The target is a PqqD family peptide modification chaperone from Nocardioides, possibly a single domain of it: MTRPSRVARSAWTDWYVDGDDSAVFVDDQVLVLSPLATRLLHHVDGEVTVASLADALVREFGAPAGGDATAATEAVVGELTASGVLVEVAG

The starting binder is a nanobody, numbered sequentially along its chain: QVQLVETGGGLVQAGGSLRLSCAASGNSISLYLMGWYRQAPGKQRELVAAIMRRGTAMYADSVQGRFTISRDNAKNAVYLQMNSLTPEDTAVYFCNARRPSDRSVVSSDQYWGQGTQVTVSS

The site on the target has a strand surface, with exposed Tyr16, Phe25, Val30 and Val32 beside acidic Asp18 and Asp21, and a helical patch around Val76, Glu79 and Leu80. The binder's CDR1 and CDR2 meet the strands, while CDR3 reaches across to the helices. All structures and binding effects here are computed, not measured. Each variant changes the baseline, meaning the best binder so far, and is compared with it.

The variant with proline 100 to serine and serine 104 to aspartate is predicted to be affinity-neutral. In CDR3, Ser100 keeps the proline's contact with target Val32 but loses Ser34. Position 104 only grazes the target with either residue, which may be why the new charge is tolerated.

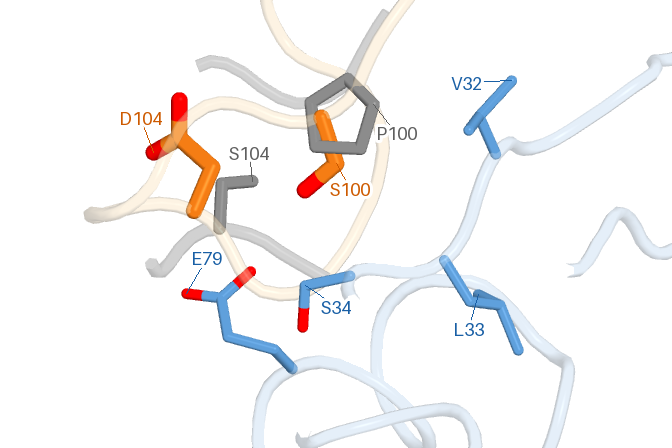
Proline 100 to serine and serine 104 to aspartate near target Val32, Ser34 and Glu79, with old side chains gray, new ones orange and target residues blue. Dashes in these pictures mark polar contacts in a single prediction; a bond that most other predictions lack is treated as absent in the text.

Where threonine 56 is changed to lysine, predicted affinity is preserved. This CDR2 threonine rests against target Tyr16 and hydrogen-bonds to Asp18. Lysine keeps only the Tyr16 contact, forming no salt bridge despite the nearby acid.

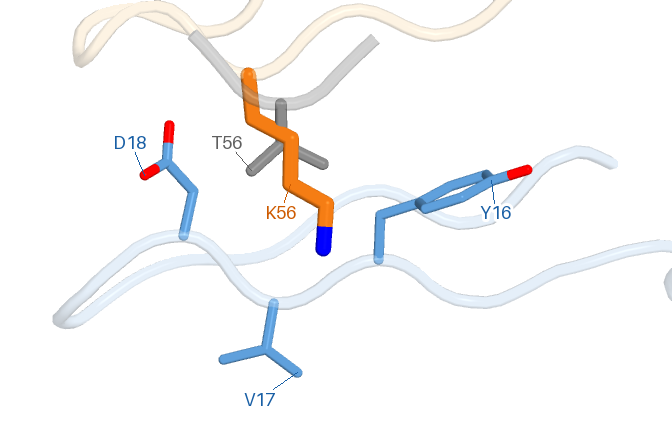
Threonine 56 to lysine, beside target Tyr16 and Asp18.

The modelled effect of threonine 56 to alanine is neutral. Alanine has no lasting contact with the target, so the threonine's packing and hydrogen bond appear dispensable.

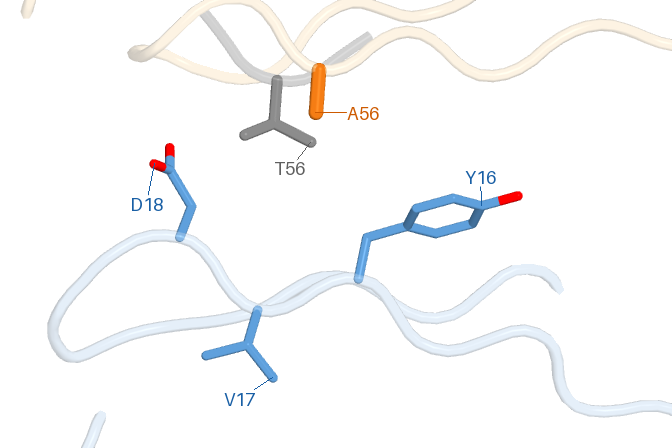
Threonine 56 to alanine, with target Tyr16 and Asp18.

Leucine 33 to asparagine is predicted to be an affinity-reducing change. The CDR1 leucine lies on target Val30 and Val32, and with asparagine the binder has no reliable placement. A polar amide is probably a poor partner for two valines.

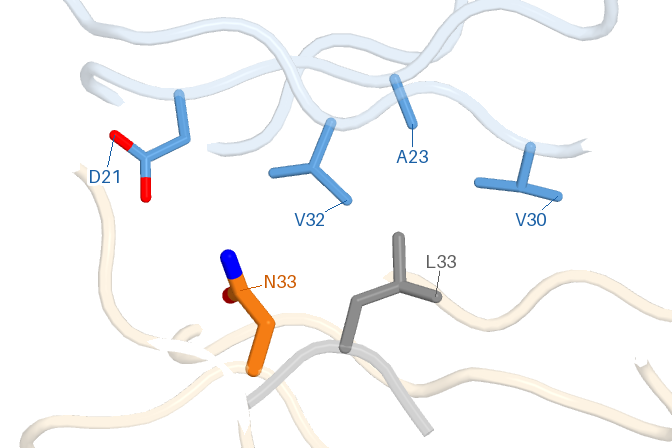
Leucine 33 to asparagine, near target Val30 and Val32.

With alanine 50 to tryptophan, computed affinity holds steady. The indole reaches from CDR2 to target Tyr16, Ala23 and Val30, where alanine has no stable contact. Meanwhile binder Val105 loses target Leu80, and the added packing brings no net gain.

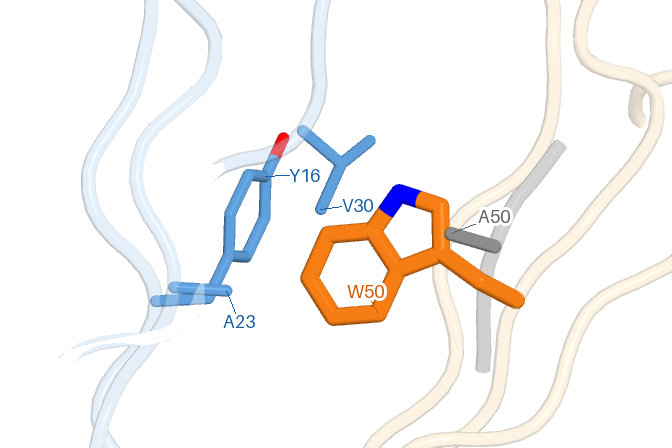
Alanine 50 to tryptophan, with target Tyr16, Ala23 and Val30.

The predicted effect of valine 105 to alanine is favorable. This CDR3 residue sits against the helices. Alanine gives up target Ala37, keeps Val76, Glu79 and Leu80 along with its backbone hydrogen bond to Glu79, and adds a backbone-to-backbone bond with Ser34. The smaller side chain may let the loop settle more comfortably. Ala105 joins the baseline.

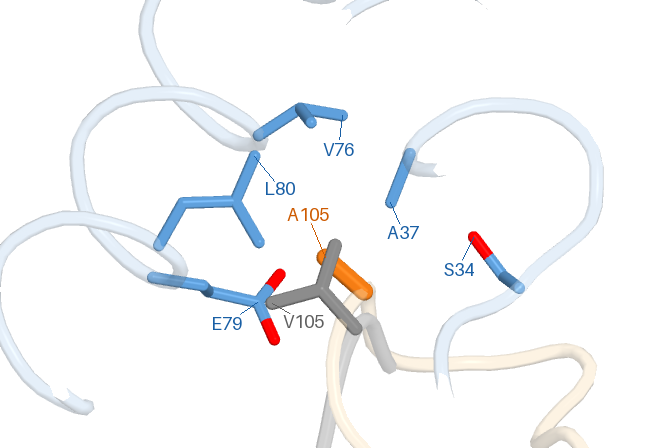
Valine 105 to alanine, among target Ser34, Ala37, Val76, Glu79 and Leu80.

The variant combining leucine 33 to alanine, arginine 54 to phenylalanine and arginine 103 to leucine is predicted to reduce affinity. Binder position 33, only lightly engaged in this baseline, now just brushes target Val32. In CDR2, Phe54 keeps the backbone bond to target Asp18 but loses Gly19, while Leu103 in CDR3 grazes Glu79. Less hydrophobic cover and less positive charge are both plausible costs.

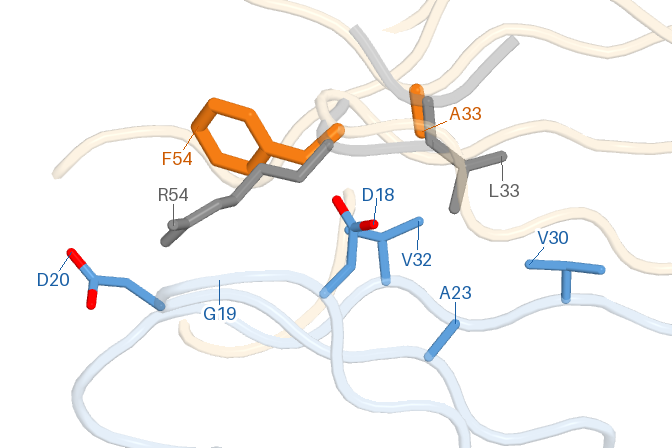
Arginine 54 to phenylalanine and leucine 33 to alanine, with target Asp18, Gly19, Val30 and Val32.

Where threonine 56 to methionine, methionine 58 to leucine and arginine 99 to tryptophan are made together, predicted affinity drops sharply. Met56 trades a backbone bond to target Asp18 for packing on Tyr16, Leu58 still meets Tyr16 and Phe25, and Trp99 loses a faint contact with Val32. These small shifts don't explain so large a loss.

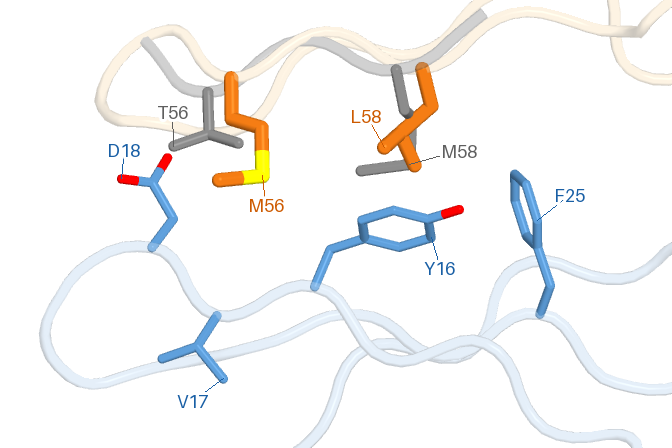
Threonine 56 to methionine and methionine 58 to leucine, near target Tyr16, Asp18 and Phe25.

The computed effect of methionine 52 to glutamate is detrimental. The CDR2 methionine spreads over target Tyr16, Asp18, Asp21 and Ser22. Glutamate touches only Asp18, bringing like charges together, and binder Arg54 loses its backbone bond to that residue. Repulsion and lost packing probably both count against it on this baseline.

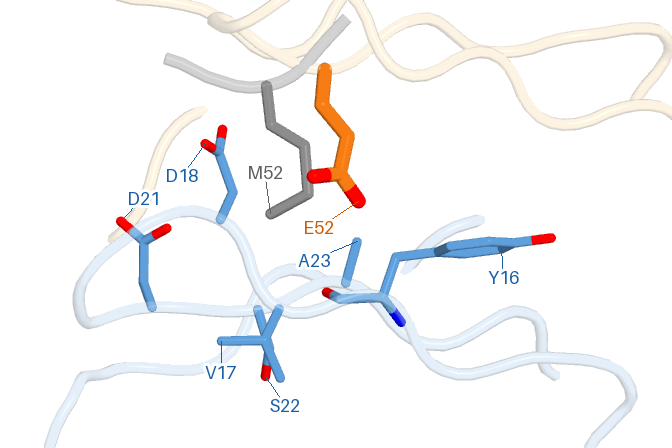
Methionine 52 to glutamate, with target Tyr16, Asp18, Asp21 and Ser22.

Serine 101 to threonine is modelled as an affinity-neutral change. The CDR3 serine scarcely reaches target Ser34 and threonine makes no consistent contact, so little seems to be at stake.

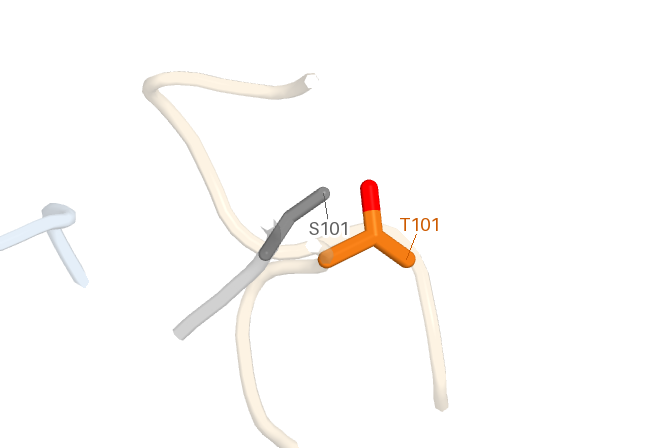
Serine 101 to threonine, with no target residue close enough to draw.

With alanine 57 to leucine and methionine 58 to glutamine, predicted affinity slips. In CDR2, position 57 still only skims target Tyr16, and Gln58 meets Tyr16 and Phe25 as methionine does. An amide may suit those rings less well, though the two changes can't be separated.

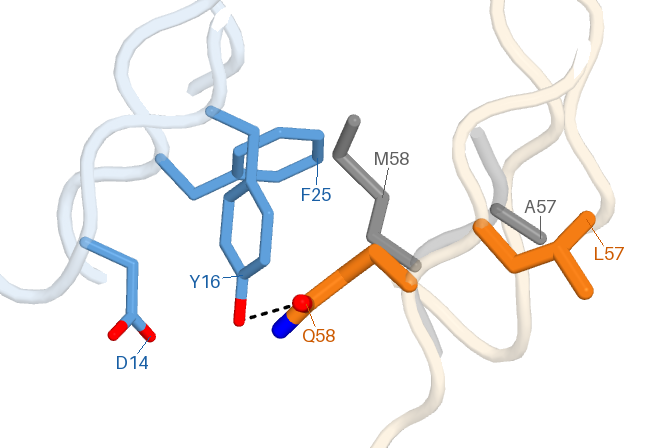
Methionine 58 to glutamine and alanine 57 to leucine, near target Tyr16 and Phe25.

The combined effect of methionine 52 to leucine, arginine 98 to glutamine and alanine 105 to valine is predicted to be neutral. Leu52 loses target Tyr16. In CDR3, Gln98 keeps Val32 but gives up the arginine's packing and hydrogen bond at Val30. Val105 swaps target Leu80 for Ala37 and retains the Ser34 bond, so that bond doesn't require alanine. New contacts, including a hydrogen bond from binder Ser104 to target Glu79, may offset the losses.

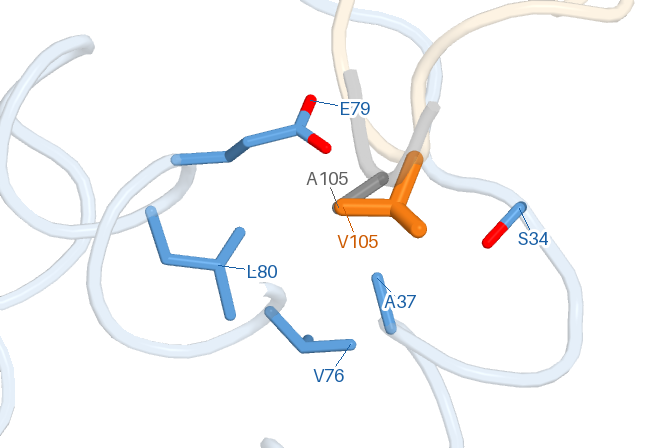
Alanine 105 to valine, among target Ser34, Ala37, Val76, Glu79 and Leu80.

Methionine 52 to leucine alone is an affinity-neutral change in the prediction. Leucine covers the same target residues, Tyr16, Asp18, Asp21 and Ser22, as you might expect from a similarly sized hydrophobic side chain.

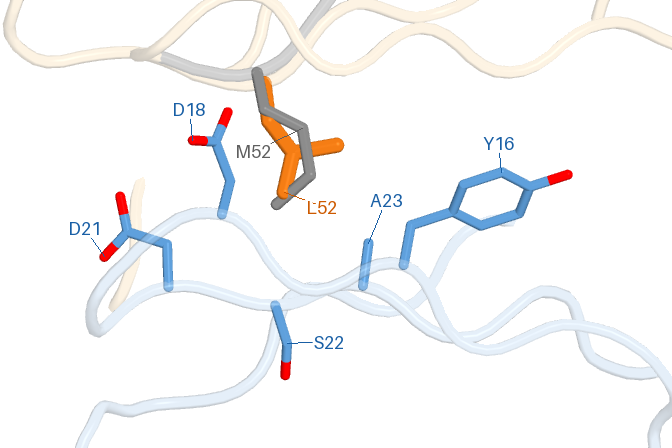
Methionine 52 to leucine, with target Tyr16, Asp18, Asp21 and Ser22.

Where methionine 52 to glutamate, arginine 98 to isoleucine and aspartate 109 to proline are combined, predicted affinity climbs. Glu52 again faces like charges, at target Asp18 and Asp21. Ile98 lies on Val30 and Val32 without the arginine's hydrogen bond, and Pro109 gives CDR3 a new contact with Gln29. The framework also engages: binder Tyr37 bonds to the backbone of target Val30, and binder Leu47 forms a backbone-to-backbone bond with Asp28. Since Glu52 alone scores as a predicted loss, the CDR3 pair probably supplies the benefit. All three changes enter the baseline.

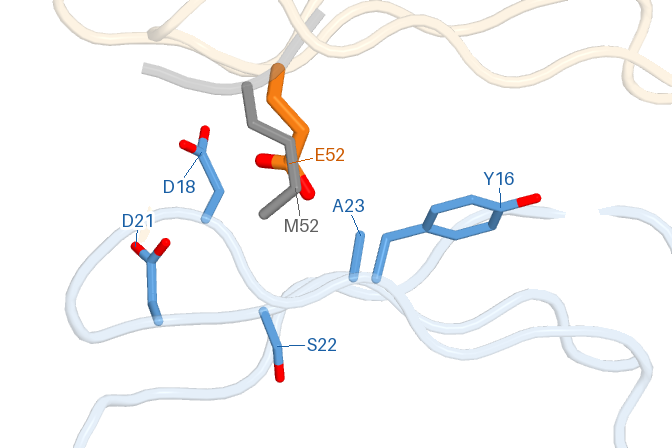
Methionine 52 to glutamate, beside target Tyr16, Asp18 and Asp21.

The modelled effect of arginine 54 to tyrosine with methionine 58 to isoleucine is strongly detrimental. Tyr54 loses the backbone bond to target Asp18 and hardly reaches that residue. Ile58 keeps Tyr16 but leaves Ala23 and Phe25, and binder Pro109 comes off target Gln29. Removing a positive charge near both binder Glu52 and the target's acids may be costly.

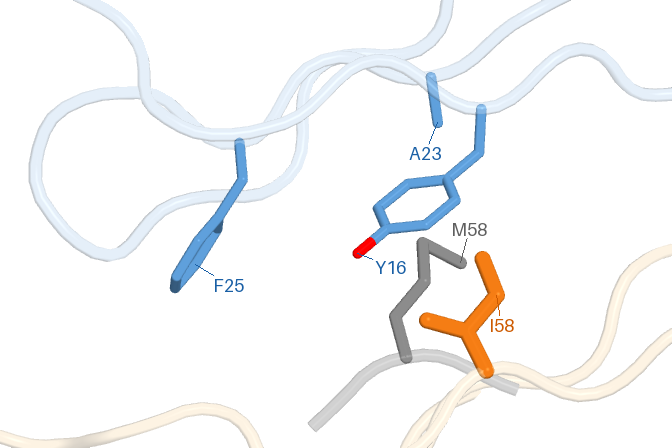
Methionine 58 to isoleucine, with target Tyr16, Ala23 and Phe25.

The variant with isoleucine 98 to tyrosine and alanine 105 to tyrosine is predicted to reduce affinity greatly. The baseline residues sit against the target's valine pair and helices respectively, and with both enlarged, no dependable binding arrangement emerges. Crowding at either spot is a reasonable guess.

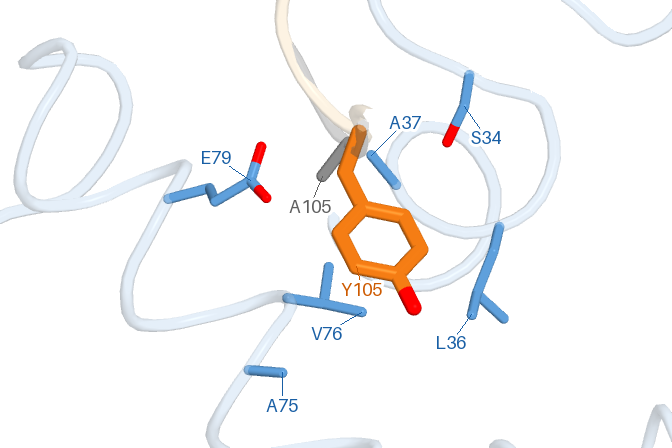
Alanine 105 to tyrosine, near target Ser34, Ala37, Val76 and Glu79.

With methionine 58 to isoleucine and proline 100 to valine, computed affinity rises. Ile58 again touches only target Tyr16, while Val100 extends the proline's Val32 contact to Asp21 and Ser34. That broader packing may explain the gain, though neither change is tested alone. Ile58 is evidently tolerable, which points toward Tyr54 in the earlier pairing. Both changes go into the baseline.

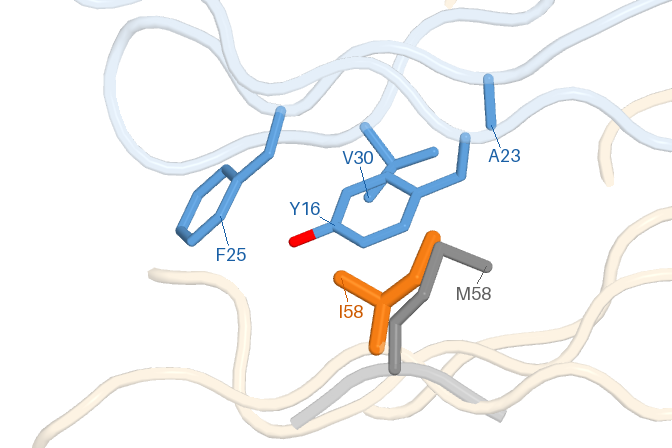
Methionine 58 to isoleucine, near target Tyr16, Phe25 and Val30.

The predicted effect of alanine 50 to valine with isoleucine 98 to tyrosine is strongly detrimental. Both pack against target Val30, and Tyr98 also bonds to its backbone while keeping Val32. However, binder Leu33, Glu46 and Pro109 lose target Val30, Asp28 and Gln29 respectively. The extra bulk may gain local contacts by displacing others.

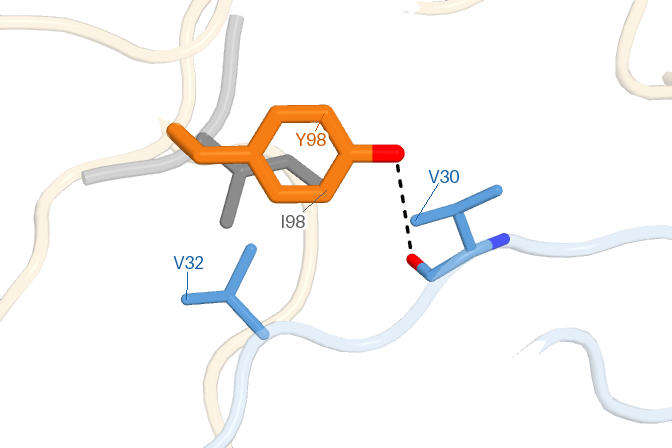
Isoleucine 98 to tyrosine, with target Val30 and Val32.

The variant with leucine 33 to lysine and arginine 54 to phenylalanine is predicted to be strongly affinity-reducing. It puts a charge where leucine covers target Val30 and Val32, and removes the arginine that forms a salt bridge with Asp18 in this baseline. The complex cannot be modelled with confidence, and either change could be responsible.

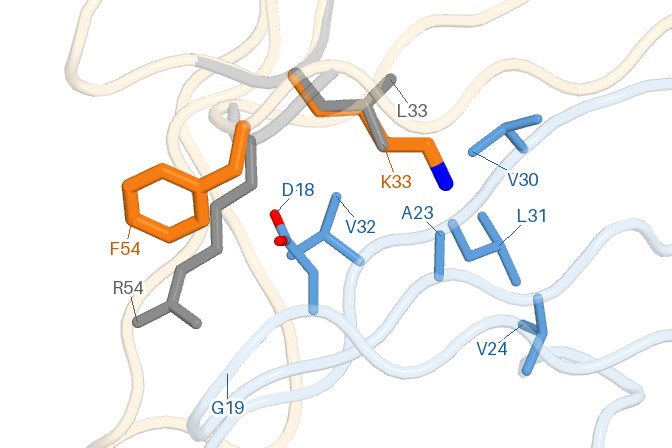
Leucine 33 to lysine and arginine 54 to phenylalanine, laid onto the baseline's pose near target Asp18, Val30 and Val32.

The best design overall carries Glu52, Ile58, Ile98, Val100, Ala105 and Pro109. It has a confidently modelled interface and is predicted to bind far better than the start: QVQLVETGGGLVQAGGSLRLSCAASGNSISLYLMGWYRQAPGKQRELVAAIERRGTAIYADSVQGRFTISRDNAKNAVYLQMNSLTPEDTAVYFCNAIRVSDRSAVSSPQYWGQGTQVTVSS

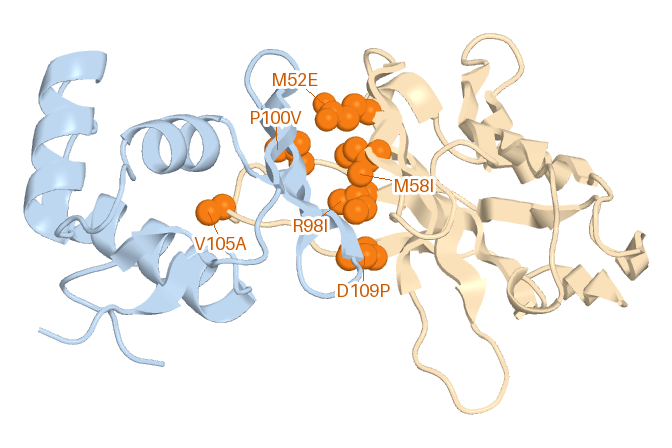
The whole final complex, with the target pale blue, the binder pale orange and side chains that differ from the start as orange spheres.

For this target, the predictions favor moderately sized hydrophobic side chains around its Val30 and Val32, supplied by binder Leu33, Ile98 and Val100. Against the helices they favor a small residue at 105, with Val106 packing alongside. Binder Tyr37, Leu47 and Ser107 hydrogen-bond to the backbone along target Asp28 to Val32, and Pro109 rests on Gln29. At the acidic patch, they favor keeping binder Arg53 and Arg54, which pair with target Asp21 and Asp18. Methionine or isoleucine at 58 covers target Tyr16.

The predictions argue against polar or charged residues at binder position 33. They also disfavor aromatics at 54, 98 and 105, although those appear only alongside other changes. Position 56 tolerates lysine or alanine, and the changes tried at 101 and 104 make little difference. Don't read Glu52 as a preference: alone it lowers predicted affinity relative to methionine, whereas leucine preserves it.